The target is a small, largely helical DUF3263 domain-containing protein from Actinomycetota. Its site spans several helices and adjoining loops, mixing charged side chains with hydrophobic patches.

Target: MTDLDTVPLTDRDRAILDFERSWWTRGGVKETAIGEELELSASRYYALLAEIMDMPAAMDHDPLLVRRLRRLRDARRRSRAAGAEAARDADAGGRP

Starting antibody Fv: VH: QVQLQQSGAEVMKPGASVKISCKGTGYTFTDSFMEWVKQRPGHGLERIGEIHAENGVPNYNEKFRGKATFTADKSSKTAYMQLSSLTSEDSAVYYCARIEPGGIPLEYWGQGTSVTVSS VL: DVLMTQTPLSLPVSLGDQASISCRSSQSLQYRRGSYFLEWYLQKPGQSPKLLIYKASTLASGVPDRFSGSGSGTDFTLKISRVEAEDLGVYYCFQDYKLQITFGGGTKLEIK

Modelled complex:
Amino acid sequence: MTDLDTVPLTDRDRAILDFERSWWTRGGVKETAIGEELELSASRYYALLAEIMDMPAAMDHDPLLVRRLRRLRDARRRSRAAGAEAARDADAGGRP
Amino acid sequence: QVQLQQSGAEVMKPGASVKISCKGTGYTFTDSFMEWVKQRPGHGLERIGEIHAENGVPNYNEKFRGKATFTADKSSKTAYMQLSSLTSEDSAVYYCARIEPGGIPLEYWGQGTSVTVSS
Amino acid sequence: DVLMTQTPLSLPVSLGDQASISCRSSQSLQYRRGSYFLEWYLQKPGQSPKLLIYKASTLASGVPDRFSGSGSGTDFTLKISRVEAEDLGVYYCFQDYKLQITFGGGTKLEIK
Repeated sequence: MTDLDTVPLTDRDRAILDFERSWWTRGGVKETAIGEELELSASRYYALLAEIMDMPAAMDHDPLLVRRLRRLRDARRRSRAAGAEAARDADAGGRP
Repeated sequence: QVQLQQSGAEVMKPGASVKISCKGTGYTFTDSFMEWVKQRPGHGLERIGEIHAENGVPNYNEKFRGKATFTADKSSKTAYMQLSSLTSEDSAVYYCARIEPGGIPLEYWGQGTSVTVSS
Repeated sequence: DVLMTQTPLSLPVSLGDQASISCRSSQSLQYRRGSYFLEWYLQKPGQSPKLLIYKASTLASGVPDRFSGSGSGTDFTLKISRVEAEDLGVYYCFQDYKLQITFGGGTKLEIK
């Protein structure tokens, strides 16, 4: 039996969260830095981040970041649900 | 429903360039990546790379760096792949496929675009 | 890159046979407890690939339950309990967990 409440972060999980918190301080392209620093494709990075941000251990590691990420995801989900029902609305960034 | 519609078949001469389009409908284009995959007869499937639809930043399989160039146009919801300096080894069917982070990878594929390079 | 090795390359069957296709990765595809980022696709002649199984064992929507996936770590298996004509084609495994997305070389399921 597996319970996410007891799952610790891996070293890669922590590196992903730390990168997400600080990436805007770099003078380059995020997706390029993801590949160089984390050895992940951008699509894989975002897929793992989506999984990590729902883990209790992630909240313990960086509560400010995790709360911000969850708010952004929830806003995007609301925008996409509205857009899908209205036969795809605007190309609103990060949502519809 | 999600649909990926690719441009039609191309017959090209060696040394030319070709540009293949892939229009994504039925989803939020900018929330995803567009993957590109090559299939030559007898060679199976081979990843070429991906492009982030929101910011247009590509990630290439190193084998295809310099051969393939990706772009994306948010307003037309279309991703493009250009193949340069065509040779007979570039004759293949090329697919686009969508990755939505957090979703099922490569769940939706385009119908394929056949490129034939002949002298 | 993660190397994906499929066996056999060709699998001749009679309709109604059980079929088993193996996929081996050069590195573990397990990220966390029970999380395996391995998919199976079927490509029928003249068509684009279609997803059958994701996360090693979960059937995609609309896939008949005669298909099943199993395995862990580096060794994965796709099984078809009774092969039907619509199941013929080339089966691919693919990983999306590490580095570059890579595909296995394919297994052609064909009539004896």

Structures and outcomes are computed, so every binding call is a prediction from a modeled interface. Numbering is sequential along each chain. Antibody residues are marked heavy or light; unmarked ones are the target's.

Introduced together, heavy threonine 28 to tyrosine, heavy isoleucine 99 to glutamate and light leucine 99 to phenylalanine are a large predicted setback. No reliable pose emerges. Heavy Ile99 originally rests against Ser43, where a charge may be unwelcome, while the other two only graze the target.

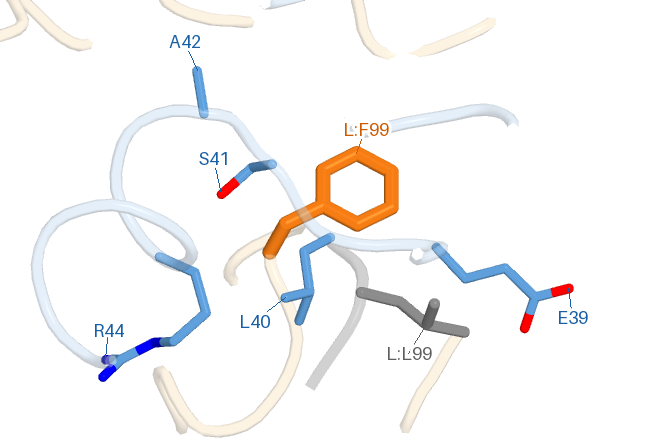
Light leucine 99 to phenylalanine, overlaid on the earlier pose near Glu39 and Ser41, with old side chains gray, new ones orange and target residues blue. Only one of the repeated predictions is pictured each time, with dashes for its possible hydrogen bonds; the text goes by what most predictions agree on, which may be fewer bonds.

For light tyrosine 31 to glutamate, aspartate 96 to glutamate and tyrosine 97 to phenylalanine, the binding outlook is likely neutral. Light Glu31 pairs with Arg12 but abandons Leu48 and sits near the like-charged Asp13, effects that may cancel. Light Glu96 keeps the Arg44 salt bridge. The start remains the working design.

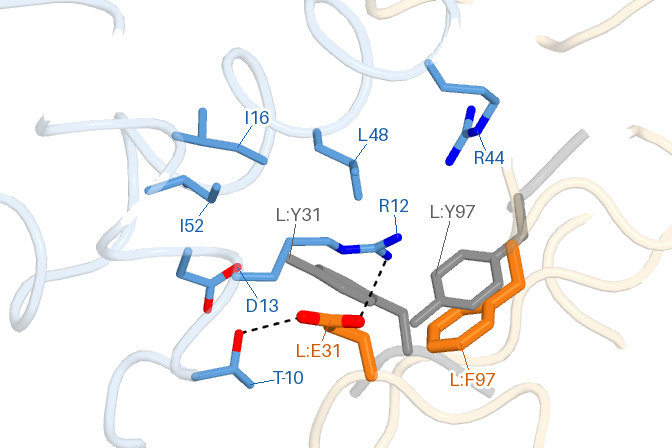
Light tyrosine 31 to glutamate and tyrosine 97 to phenylalanine, near Arg12, Asp13 and Arg44.

Heavy isoleucine 99 to serine with light arginine 33 to phenylalanine is predicted to impair binding. The smaller serine hardly reaches Ser43, and light Phe33 finds no stable partner. The pose shifts, losing packing against Tyr46 and Arg76.

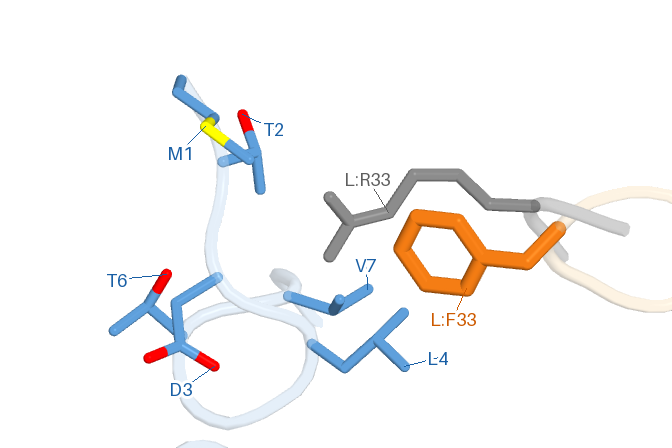
Light arginine 33 to phenylalanine, near Met1 through Leu4.

Next come heavy aspartate 31 to serine and phenylalanine 33 to leucine. Predicted verdict: a large loss. No dependable pose forms, perhaps because this removes both a salt bridge to Arg80 and the ring covering Ala42, Ser43 and Tyr46.

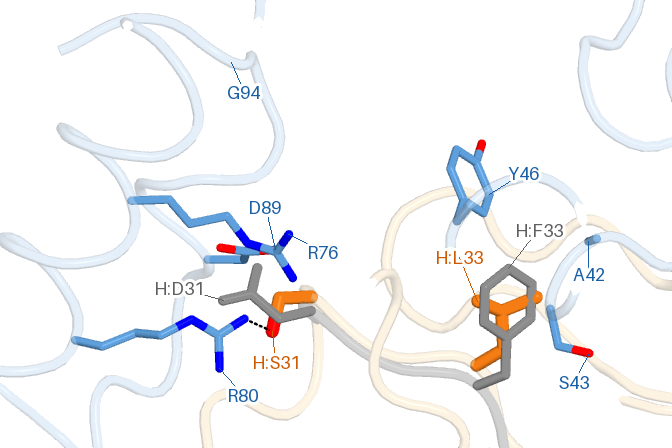
Heavy aspartate 31 to serine and phenylalanine 33 to leucine, near Ser43, Tyr46 and Arg80.

Heavy isoleucine 104 to leucine, light tyrosine 31 to phenylalanine and light isoleucine 101 to glutamate are a predicted improvement. Light Phe31 gives up the Asp13 hydrogen bond and packs against Leu48 and Glu51. Light Glu101 adds a hydrogen bond to Ser41, while heavy 104 has no lasting contact either way. Credit can't be divided, and all three enter the working design.

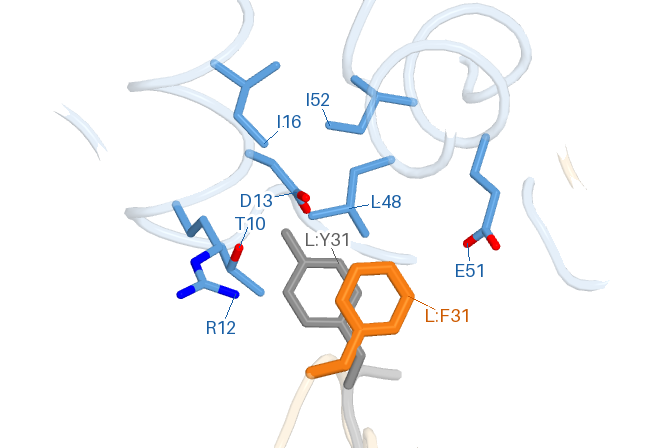
Light tyrosine 31 to phenylalanine, near Asp13, Leu48 and Glu51.

For heavy glutamate 50 to lysine with light phenylalanine 37 to tyrosine, the outlook is likely negative. Heavy Glu50 accepts hydrogen bonds from the Ala42 and Ser43 backbone, which lysine cannot do; it turns to Ser41 instead. Light Tyr37 keeps the old packing, making the charge reversal the likelier cause.

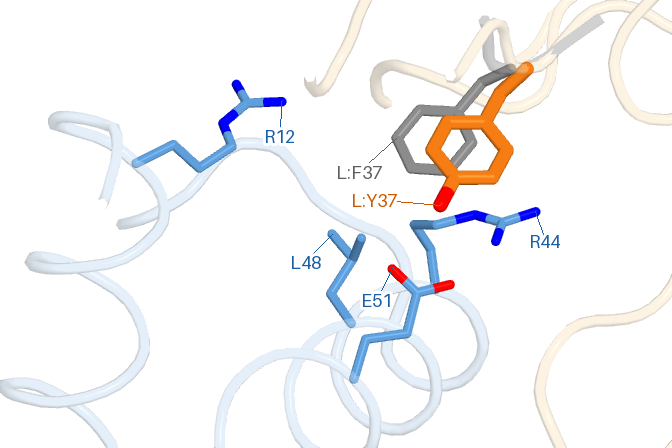
Light phenylalanine 37 to tyrosine, near Arg44 and Leu48.

Heavy glutamate 50 to arginine, heavy glycine 102 to alanine and light tyrosine 97 to methionine are predicted to impair binding severely. There is no trustworthy pose to inspect. The design again removes the acceptor at heavy 50, and also the light-chain ring lying against Arg12.

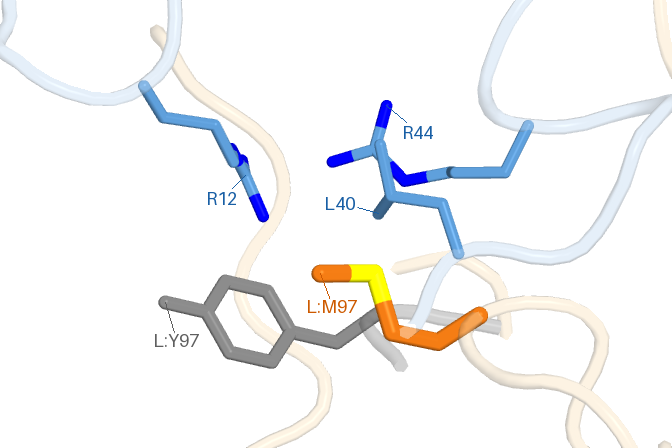
Light tyrosine 97 to methionine, near Arg12 and Arg44.

Now take heavy glycine 102 to valine, light arginine 32 to proline and light tyrosine 97 to arginine. Predicted verdict: a large loss, with no convincing pose. Proline cannot replace light Arg32's salt bridges to Asp13 and Glu51, and light Arg97 could repel Arg12.

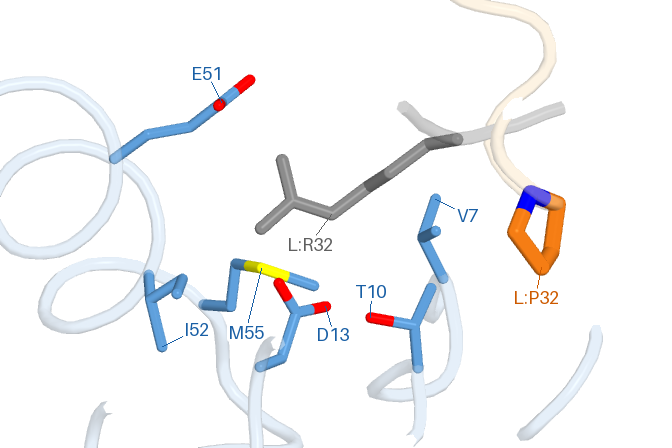
Light arginine 32 to proline, near Asp13, Glu51 and Met55.

Heavy proline 101 to isoleucine with glycine 103 to serine is a predicted improvement. Neither old CDR-H3 residue holds a steady contact in the working design. Now heavy Ile101 packs against Tyr46, a natural partner for a hydrophobic side chain, and heavy Ser103 brushes Arg44 and Ala47. Both carry forward.

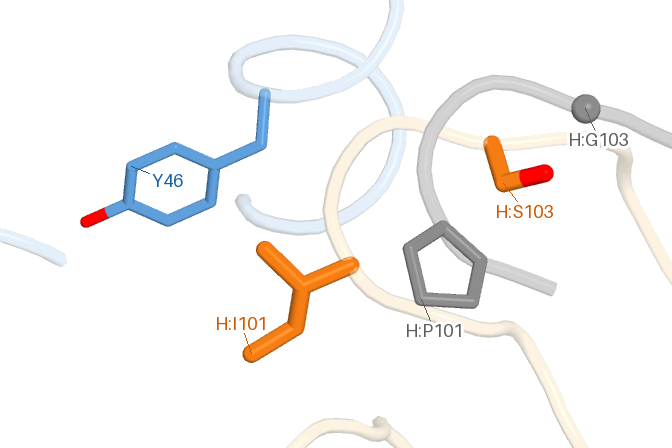
Heavy proline 101 to isoleucine and glycine 103 to serine, with Tyr46.

For heavy glutamate 100 to leucine with leucine 106 to methionine, the outlook is likely positive. The glutamate only skims Arg80 by now, whereas leucine packs against it; arginine offers a hydrocarbon stem as well as a charge. Heavy Ile101 gains a backbone hydrogen bond to Arg80. Heavy Met106 has no stable contact, but both join the working design.

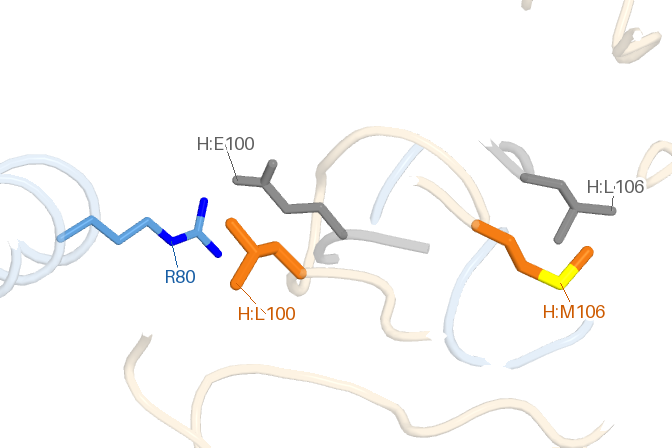
Heavy glutamate 100 to leucine and leucine 106 to methionine, with Arg80.

Heavy glutamate 35 to aspartate, light arginine 32 to leucine and light tyrosine 97 to lysine are predicted to impair binding. Light Leu32 still touches Glu51 but loses both salt bridges. Light Lys97 loosens the hold on Arg12, and the shorter heavy Asp35 no longer grazes Ser43.

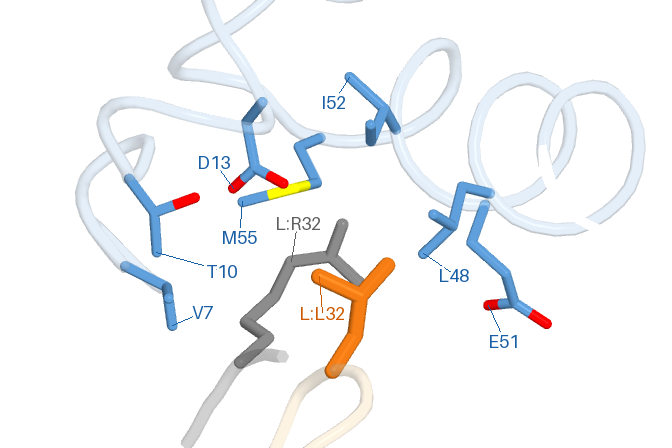
Light arginine 32 to leucine, near Asp13 and Glu51.

Next are heavy glycine 102 to arginine, light lysine 98 to isoleucine and light leucine 99 to glutamate. Predicted verdict: a large loss. Heavy Arg102 lands near the like-charged Arg76, and the pose shifts. Light Lys98's salt bridge to Glu39 disappears, along with light Leu99's packing and backbone hydrogen bond on that loop.

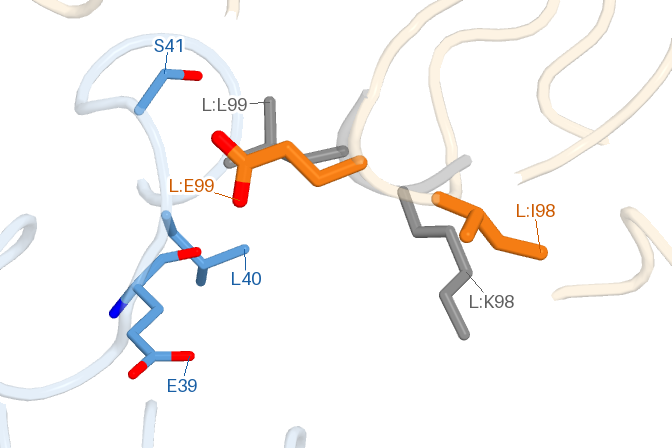
Light lysine 98 to isoleucine and leucine 99 to glutamate near Glu39 and Ser41, with the old binder overlaid on the new pose.

Heavy glycine 102 to lysine, light lysine 55 to tyrosine and light tyrosine 97 to glutamate are a large predicted setback. Heavy Lys102 reaches Tyr46 and light Glu97 pairs with Arg12, but light Lys55 and Arg32 both lose salt bridges to Glu51. The backbone bond to Arg80 also goes, perhaps because CDR-H3 needs the glycine's small size or flexibility.

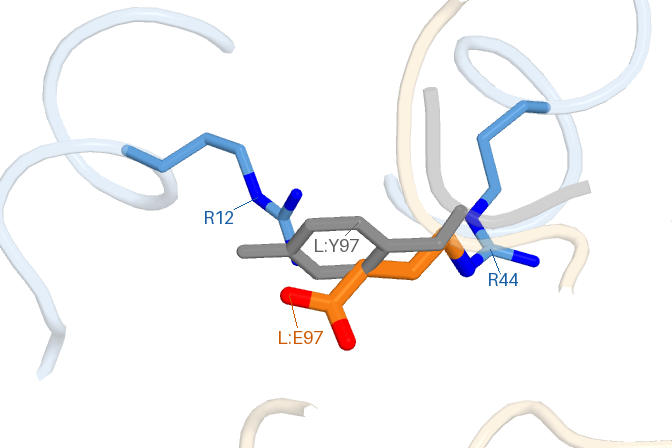
Light tyrosine 97 to glutamate, near Arg12 and Arg44.

For heavy threonine 28 to isoleucine with light aspartate 96 to serine, the outlook is likely neutral. Heavy Ile28 merely brushes Ser79. Light Ser96 replaces the Arg44 salt bridge with a hydrogen bond, suggesting that a polar partner suffices. Neither mutation is kept.

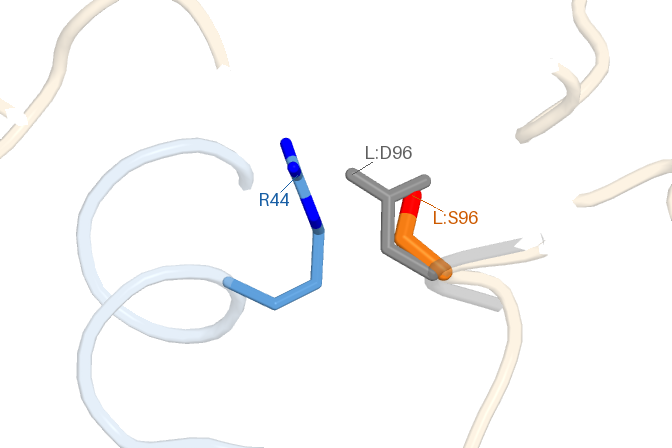
Light aspartate 96 to serine, with Arg44.

Heavy phenylalanine 33 to leucine with valine 57 to leucine is predicted to impair binding severely. Heavy Leu33 retains only Ser43, dropping Ala42 and Tyr46, and heavy Leu57 keeps Val29 but loses Glu31. Leucine seems a poor substitute for the broad ring.

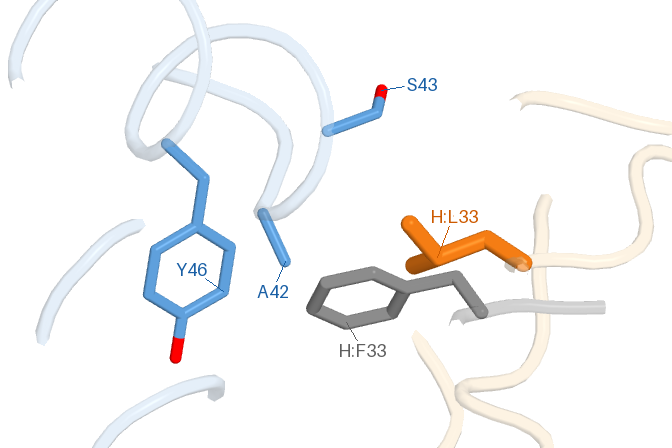
Heavy phenylalanine 33 to leucine, near Ala42, Ser43 and Tyr46.

Then come heavy phenylalanine 33 to methionine, heavy isoleucine 101 to tyrosine and light phenylalanine 31 to leucine. Predicted verdict: a loss. Both heavy positions keep their partners, while light Leu31 loses Glu51. That small change doesn't fully explain the result.

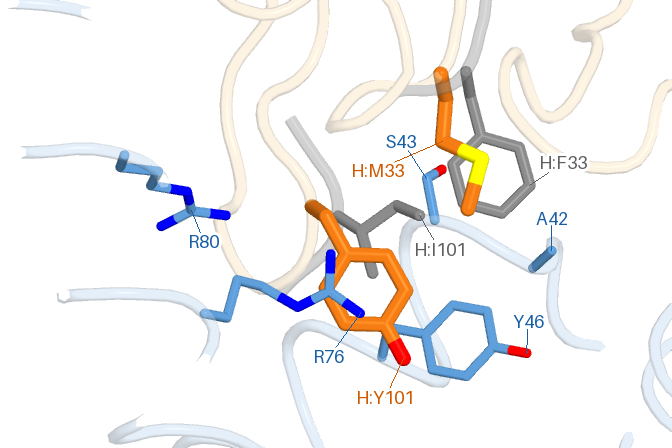
Heavy phenylalanine 33 to methionine and isoleucine 101 to tyrosine, near Tyr46, Arg76 and Arg80.

Heavy valine 57 to phenylalanine, heavy isoleucine 99 to proline and light phenylalanine 37 to tyrosine are a large predicted setback. Heavy Phe57 keeps its partners, but heavy Pro99 leaves Ser43 and light Tyr37 trades Leu48 for Arg44. Bonds to Arg76 and Arg80 also break, possibly because proline reshapes CDR-H3.

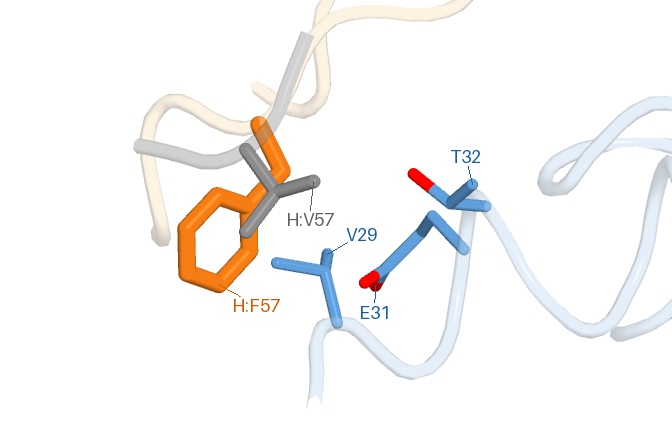
Heavy valine 57 to phenylalanine, near Val29 and Glu31.

The best design carries heavy Leu100, Ile101, Ser103, Leu104 and Met106 with light Phe31 and Glu101. It has a confidently modeled interface and is predicted to bind far better than the start.

Final sequence: VH: QVQLQQSGAEVMKPGASVKISCKGTGYTFTDSFMEWVKQRPGHGLERIGEIHAENGVPNYNEKFRGKATFTADKSSKTAYMQLSSLTSEDSAVYYCARILIGSLPMEYWGQGTSVTVSS VL: DVLMTQTPLSLPVSLGDQASISCRSSQSLQFRRGSYFLEWYLQKPGQSPKLLIYKASTLASGVPDRFSGSGSGTDFTLKISRVEAEDLGVYYCFQDYKLQETFGGGTKLEIK

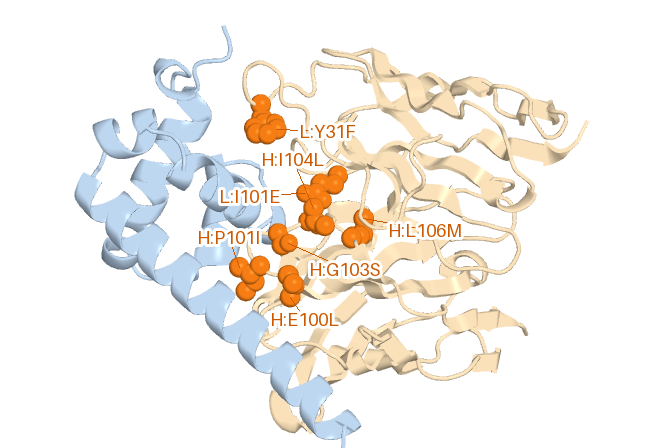
The final complex, target pale blue and binder pale orange, with side chains that differ from the start as orange spheres.

Since mutations come in groups, advice on single positions is inference. In the heavy chain, the predictions favor a ring at 33 over Ala42, Ser43 and Tyr46, glutamate at 50 for the Ala42 and Ser43 backbone, and isoleucine at 99 against Ser43. Aliphatic residues at 100 and 101 cover Arg80 and Tyr46, while Asp31 of that chain pairs with Arg76 and Arg80.

In the light chain, they favor phenylalanine at 31 and 37 against Leu48, positive charges at 32 and 55 facing Asp13 and Glu51, and an aromatic at 97 beside Arg12. Light Lys98, Leu99 and Glu101 hold the loop from Glu39 to Ser41, and light 96 accepts several polar partners for Arg44.

The predictions discourage positive charge at heavy 50, replacing heavy Phe33, Ile99 or Gly102, and removing light Arg32's charge. Every design making one of those changes fares worse in the model.